# Side-chain replacements in a nanobody directed at a DUF4258 domain-containing protein

The site on this DUF4258 domain-containing protein from Bdellovibrionales posed a mixed chemical problem. A nanobody had to cover nonpolar side chains on helices and strands while accommodating glutamates, lysines and a glycine-containing loop.

Target sequence: MPIKKVTVIQDVITALEGGALIPSKHALLQMKERNIDLSDVEEAVYRAVREEQKDSLTEQGMDWKYAIRGMNDNGDKDLRLVVVYLDAPKMLLVTAIDKNK

Starting nanobody sequence: EVQLVESGGGTVQPGGSLRLSCEVSGTDFDYSAVGWDRQAPGKQRELVATISMFGFTNYADSVKGRFAISRDKDKNTVYLEMNNLKPEDTAVYYCDVLEAPEEGPGLVRSWGQGTQVTVSS

Here is the predicted structure of the unmutated complex.
């Protein structure tokens, strides 16, 4: 088992503000289908808490996927965001889910 | 295919100003991080400025306070305003775009052909 990071929320915020948080093509498609825009993601990141029970391993089993959970500013979307670490400071957003749907 | 066309380069005196433009096509500009790199003769290419798809800007220390990046999503264009130019700013400036790949977690970066900026008296 690879070692889990303990600073996930801080690292996501750092990546977001540093231009290093990039959605995958899959995440972008899911955002479009679920009416989640970039501002919803940004707002949820700043409100996020860890959802550690939803962490999982990548398909290769070499890295963790980290789940965080936060609401947008309007309060109408409660997002689960799933991220993977790339070469520091980069992070990939692999999933965005609105739990209110 | 992604195409990036830089313009606005030229020769200016120290202390002068230039505005670079880069028109981006062949990708979803709204969901791309865009930026500027530069390469002086005999030196490695260096990142100058970026603006993320979320709107966050970042600058190399050597240009902070003098350069400003912005974009116009309606025109698919990214700009670099360069003020108080110095001889060490002389370089070829390249527009770049960073987008998620079609598959896998890897990131894809594309560059234009560049525009020359020369700062000399």
């Amino acid at each position: 088992m690879p070692i889990k990071k303990v600073t996930v929320i801080q690292d996501v915020i750092t990546a977001l503000e540093g231009g290093a948080l990039i959605p995958s093509k899959h995440a972008l498609l899911q955002m479009k289908e679920r009416n989640i825009d970039l501002s919803d993601v940004e707002e949820a990141v700043y409100r996020a808490v860890r959802e550690e029970q939803k962490d999982s391993l990548t398909e290769q089993g070499m890295d963790w996927k980290y789940a965080i959970r936060g609401m947008n500013d309007n309060g109408d979307k409660d997002l689960r965001l799933v991220v993977v670490y790339l070469d520091a400071p980069k992070m990939l957003l692999v999933t965005a889910i609105d739990k209110n749907k | 295919e992604v195409q990036l066309v830089e313009s606005g380069g030229g020769t200016v005196q120290p202390g002068g100003s230039l505005r670079l433009s880069c028109e981006v096509s062949g990708t979803d500009f709204d969901y791309s991080a865009v930026g500027w790199d530069r390469q002086a003769p005999g030196k490695q290419r260096e990142l100058v400025a970026t603006i993320s798809m979320f709107g966050f800007t970042n600058y190399a220390d050597s240009v902070k306070g003098r350069f400003a990046i912005s974009r116009d999503k309606d025109k698919n264009t990214v700009y670099l305003e360069m003020n108080n130019l110095k001889p060490e700013d002389t370089a070829v400036y390249y527009c770049d775009v960073l987008e998620a790949p079609e598959e896998g977690p890897g990131l894809v970066r594309s560059w234009g052909q560049g525009t020359q900026v020369t700062v000399s008296s």

Residues were numbered sequentially along each chain, without an antibody numbering scheme. All structures and effects on binding came from computational prediction, not from experiment.

Initially, the binder's CDR1 lay against target Leu28 and Leu38, CDR2 covered the surface around Leu16, Leu21 and Leu38, and CDR3 reached Ile22, Lys25 and Leu86. Each trial was compared with the template, meaning the best design up to that point.

## Trial 1: N58K

N58K was predicted to destabilize the complex greatly and was discarded. In CDR2, Asn58 had hydrogen-bonded to the backbone of target Glu17 and rested against Gly18, whereas lysine only grazed Gly18. Losing the short amide's hydrogen bond probably outweighed a new contact between binder Ser52 and target Gly19.

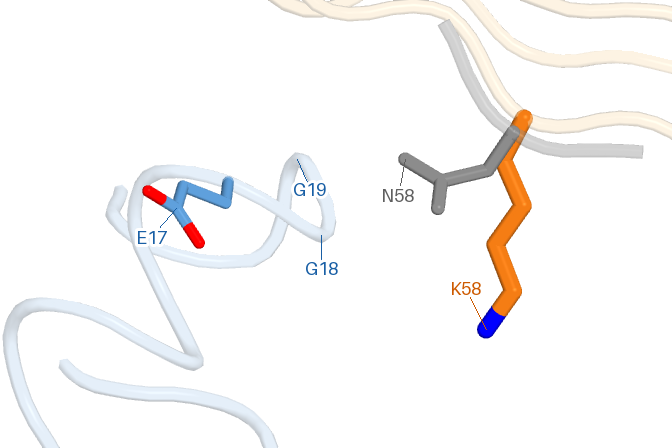
N58K is shown with the old side chain in gray, the new one in orange, and target Glu17, Gly18 and Gly19 in blue. Here and below, any dashes link polar atoms that lie close in one sampled model; some don't hold up in repeat predictions, and the text doesn't count them.

## Trial 2: F56S

The F56S variant was expected to be a far weaker binder, so the template stood. Phe56 of CDR2 had lain against target Leu16, Glu17, Glu42 and Tyr46. With serine, the nanobody could not be placed reliably, plausibly because a small polar group could not cover that surface.

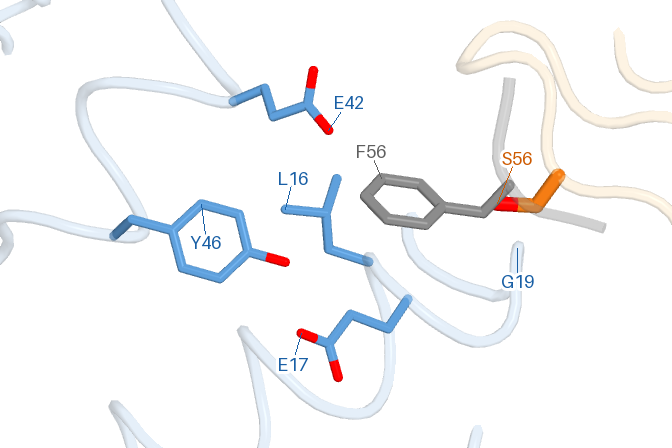
F56S is shown with target Leu16, Glu17, Glu42 and Tyr46.

## Trial 3: F56L

F56L was computed to be highly unfavorable and was dropped. Leucine kept the position nonpolar, yet gave no dependable binding geometry. The patch around target Leu16 and Tyr46 therefore seemed to need a broad, flat ring as well as hydrophobicity.

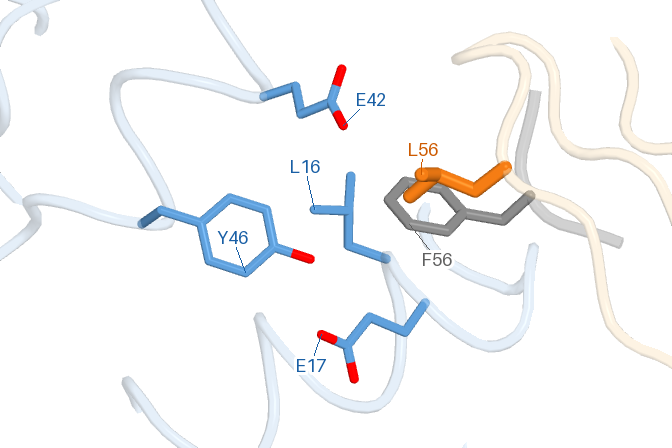
F56L appears beside target Leu16, Glu17, Glu42 and Tyr46.

## Trial 4: F54Y

F54Y was expected to reduce affinity and was not retained. Phe54 of CDR2 had nestled among target Leu16, Leu21, Leu38, Val41 and Glu42. Tyrosine kept the nonpolar contacts and hydrogen-bonded to the Leu21 backbone, but lost Glu42. Elsewhere, binder Ser52 gained contact with target Gly19, and binder Asn58 lost target Gly18. The new bond may not have repaid the cost of stripping water from a hydroxyl in such oily surroundings.

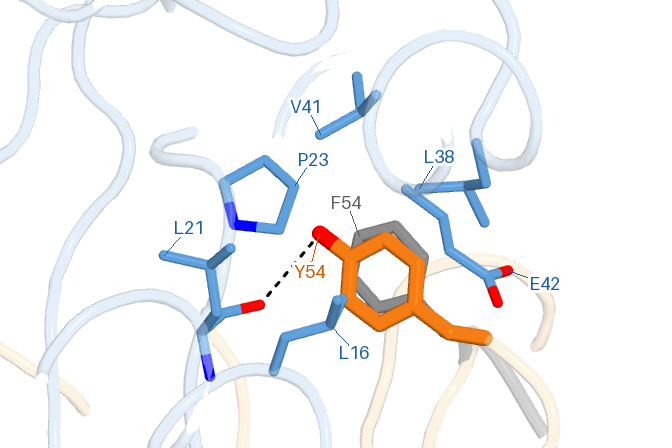
F54Y is drawn among target Leu16, Leu21, Leu38, Val41 and Glu42.

## Trial 5: M53L

M53L was predicted to stabilize the complex, and this variant became the template. Like methionine, leucine at this CDR2 position contacted target Pro23 and Leu38. The changes at binder Ser52 and Asn58 matched those of trial 4, so the contacts did not explain the gain. Leucine, being less flexible, may have paid less to settle into the same space.

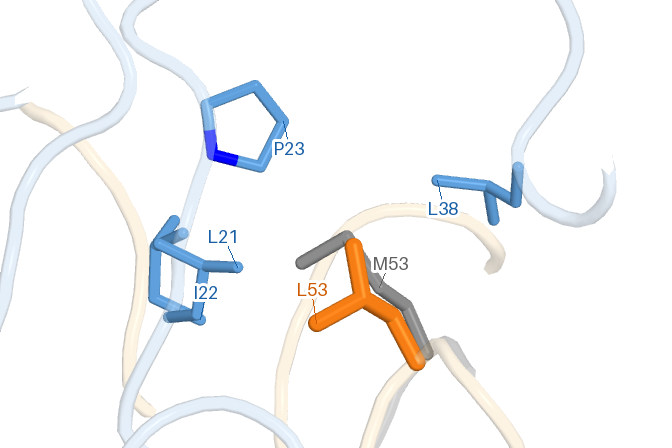
M53L is shown with target Leu21, Ile22, Pro23 and Leu38.

## Trial 6: L53I

L53I was computed to be roughly neutral, and the template kept leucine. Isoleucine met the same target residues, Pro23 and Leu38, suggesting that either branching pattern suited an aliphatic side chain of this size.

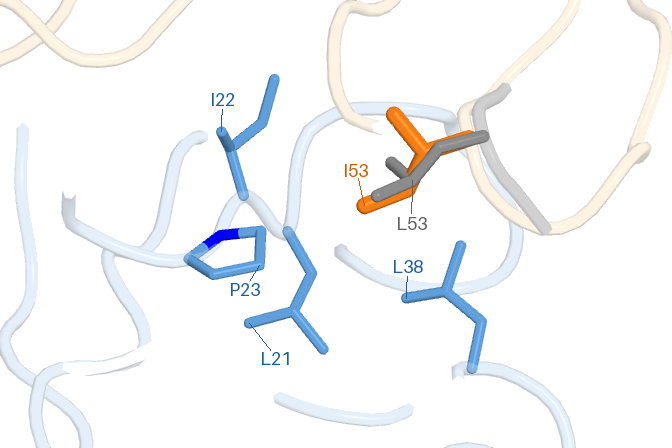
L53I appears beside target Leu21, Ile22, Pro23 and Leu38.

## Trial 7: T50Y

With T50Y, the nanobody was expected to be a weaker binder, and threonine stayed. Thr50 of CDR2 had only brushed target Gly18, and tyrosine made no consistent contact with the target. The ring apparently added bulk without finding a partner.

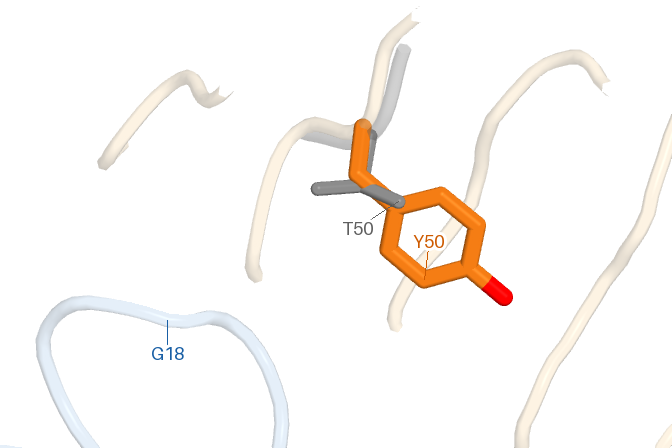
T50Y is shown with target Gly18.

## Trial 8: L53M, F54I and A100Q

Together, L53M, F54I and A100Q were predicted to destabilize the complex severely, and none was kept. In the template, Leu53 had met target Pro23 and Leu38, Phe54 had occupied the nonpolar cluster, and Ala100 of CDR3 had touched target Ser24. The variant had no reliable bound arrangement. Removal of the ring was a plausible cause, but the three effects could not be separated.

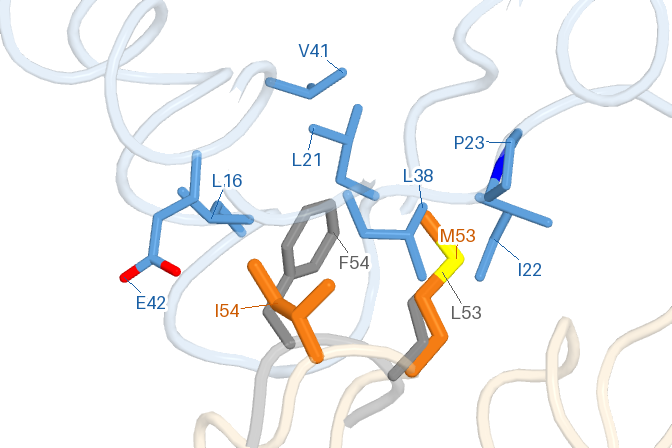
F54I and L53M are drawn with target Leu16, Leu21, Pro23, Leu38 and Val41.

## Trial 9: T27I, L53H and P101A

The combination of T27I, L53H and P101A was computed to be strongly unfavorable and was set aside. Binder His53 kept target Leu38, exchanged Pro23 for Ile22 and hydrogen-bonded to the Leu21 backbone. Position 27 in CDR1 still lacked a lasting contact, and position 101 in CDR3 still skimmed target Lys25. A polar ring on a nonpolar patch may have been costly, although it was not tested alone.

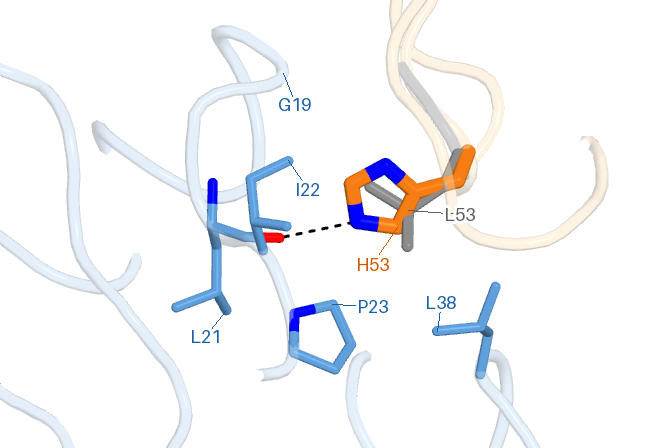
L53H is shown with target Gly19, Leu21, Ile22, Pro23 and Leu38.

## Trial 10: F56S

Repeated on the Leu53 template, F56S was again expected to reduce affinity sharply and was rejected. Without the ring against target Leu16, Glu17, Glu42 and Tyr46, the binding mode was uncertain. Binder Leu53 evidently could not compensate.

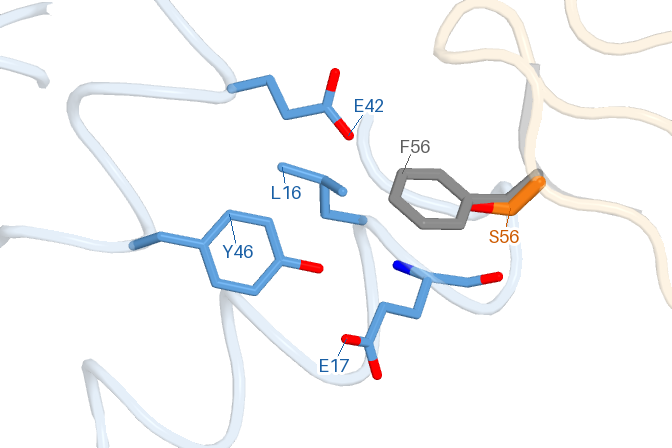
F56S appears with target Leu16, Glu17, Glu42 and Tyr46.

## Trial 11: A33S

A33S was expected to enhance affinity and was carried forward with Leu53. Ala33 of CDR1 had made only glancing contact with target Gly19 and Ile22. Serine sat against Gly19 and hydrogen-bonded to its backbone. Glycine leaves its main chain accessible, which probably let a small hydroxyl reach it without crowding the interface.

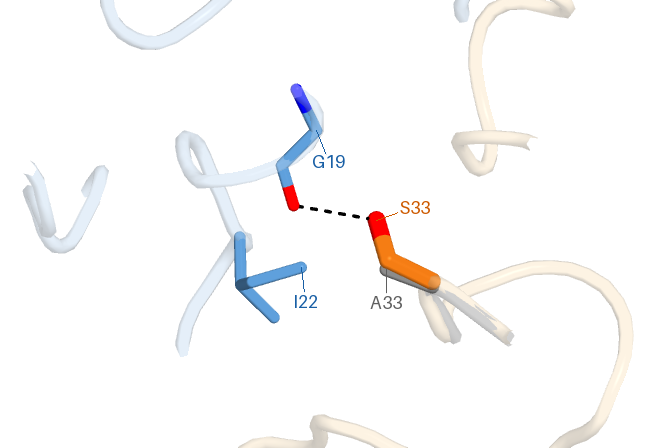
A33S is shown with target Gly19 and Ile22.

## Trial 12: F54L

A far weaker binder was expected from F54L, and the template was unchanged. Whereas phenylalanine had spanned target Leu16, Leu21, Leu38, Val41 and Glu42, leucine yielded no trustworthy placement. The smaller aliphatic group presumably could not fill this cluster.

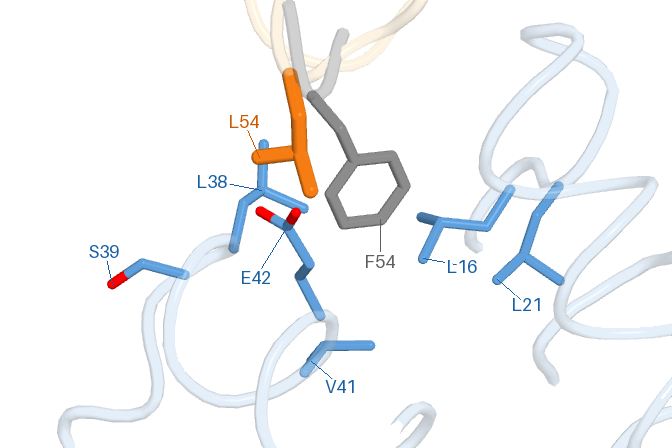
F54L is drawn among target Leu16, Leu21, Leu38, Val41 and Glu42.

## Trial 13: N58K

On the template carrying Ser33 and Leu53, N58K was computed to be unfavorable and was not adopted. Lysine now lay against target Gly18, but the hydrogen bond to the Glu17 backbone was lost again. Neither lysine trial produced a salt bridge with that glutamate, suggesting that its backbone was the more useful partner here.

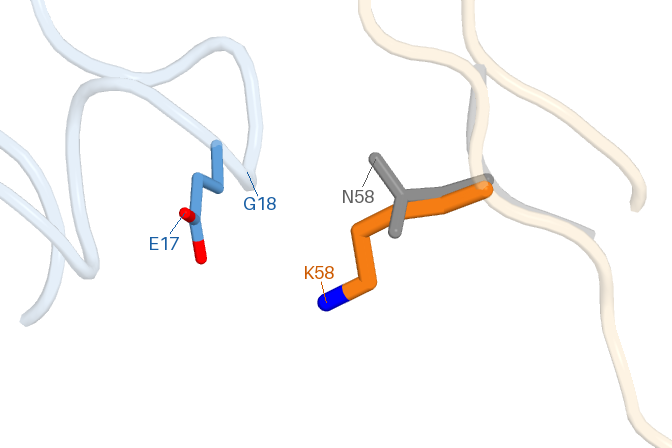
N58K appears beside target Glu17 and Gly18.

## Trial 14: L53V

L53V was predicted to destabilize the complex, so leucine remained. Valine retained target Leu38 but lost Pro23, and the nanobody shifted. Binder Phe54 traded target Glu42 for Pro23, while binder Asn58 and Pro101 gained target Gly18 and Ile22, respectively. Binder Ser33 lost both its hydrogen bond and its packing with target Gly19. Shortening one side chain thus seemed to disturb the fit of a neighboring loop.

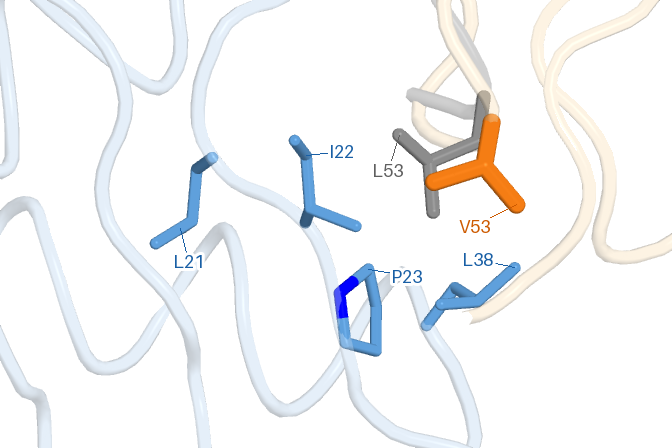
L53V is shown with target Leu21, Ile22, Pro23 and Leu38.

## Trial 15: E99Y, P101A and E102D

The CDR3 replacements E99Y, P101A and E102D were jointly computed to be favorable, and all entered the template. Binder Glu99 had paired with target Lys25 in the starting design, but by this stage it only brushed target Ile22, as did its tyrosine replacement. Position 101 stayed in marginal contact with Lys25.

Where binder Glu102 had merely grazed Lys25, Asp102 formed a salt bridge with it, and binder Leu107 also gained contact with target Leu92. The shorter acid may have positioned its charge better, although no variant isolated its contribution.

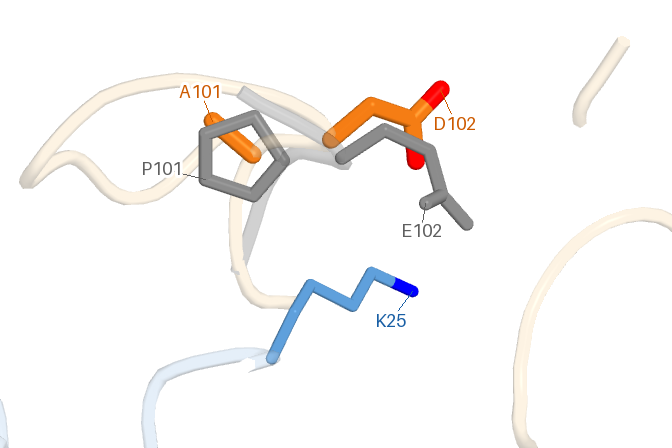
E102D and P101A are shown with target Lys25.

## Trial 16: L53R, L98V and A101P

Combining L53R, L98V and A101P was expected to reduce affinity greatly, and the template stood. Binder Leu53 had covered target Pro23 and Leu38, Leu98 of CDR3 had rested on target Ile22, and binder Ala101 had skimmed target Lys25. No credible bound geometry emerged. Added charge or diminished nonpolar packing could have contributed.

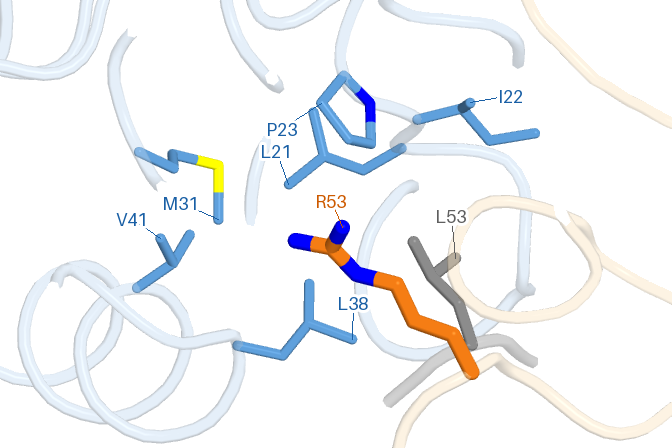
L53R is shown with the variant laid onto the earlier design's pose, beside target Leu21, Ile22, Pro23, Met31, Leu38 and Val41.

## Trial 17: L53R

L53R alone was predicted to destabilize the complex severely and was discarded. The nanobody again lacked a well-defined placement, probably because a long, charged side chain did not suit the nonpolar surface of target Pro23 and Leu38. This replacement was enough to account for trial 16, leaving the effects of L98V and A101P unresolved.

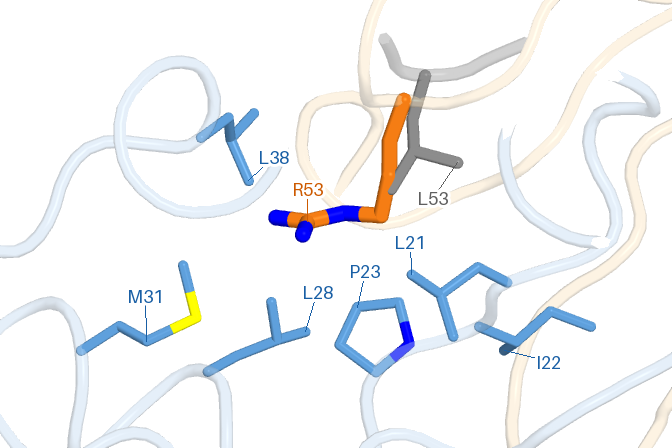
L53R is drawn with target Pro23, Leu28, Met31 and Leu38.

## The final design and the target's preferences

The best design was the template from trial 15, carrying A33S, M53L, E99Y, P101A and E102D. It was expected to be a far stronger binder than the starting nanobody, and its interface was modelled with confidence.

Final nanobody sequence: EVQLVESGGGTVQPGGSLRLSCEVSGTDFDYSSVGWDRQAPGKQRELVATISLFGFTNYADSVKGRFAISRDKDKNTVYLEMNNLKPEDTAVYYCDVLYAADEGPGLVRSWGQGTQVTVSS

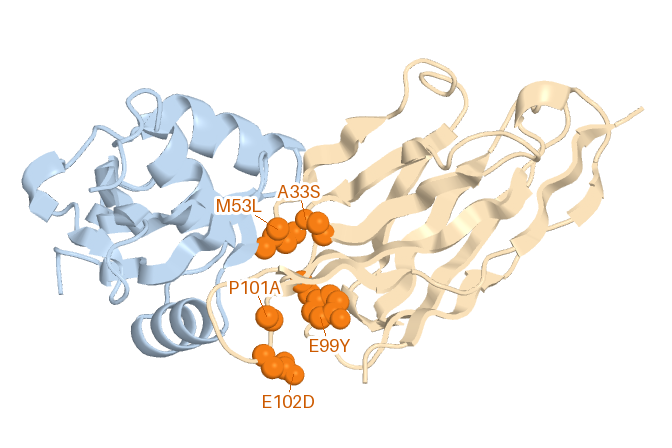
The whole final complex is shown with the target in pale blue, the binder in pale orange and the side chains that differ from the start as orange spheres.

The predictions favored a nonpolar CDR2 core: phenylalanine at position 54 against target Leu16, Leu21, Leu38 and Val41, phenylalanine at 56 against target Leu16 and Tyr46, and leucine or isoleucine at 53 against target Pro23 and Leu38. Beside this core they favored short polar side chains, with binder Ser33 and Asn58 bonding to the target backbone at Gly19 and Glu17, respectively.

In CDR3, Asp102 paired with target Lys25, though it was favored only as part of a group. Other modelled contacts were not tested individually. Binder Asp28 paired with target Lys32, binder Tyr31 covered target Leu28 and Leu38, and binder Leu98 and Leu107 met target Ile22. A possible repulsion between binder Arg109 and target Lys90 remained.

The predictions argued against removing either CDR2 ring, adding a hydroxyl at binder position 54, placing a shorter or charged side chain at 53, or introducing lysine at 58 or tyrosine at 50. An added hydrogen bond was favored where it complemented the nonpolar core, but not where it brought polarity into it.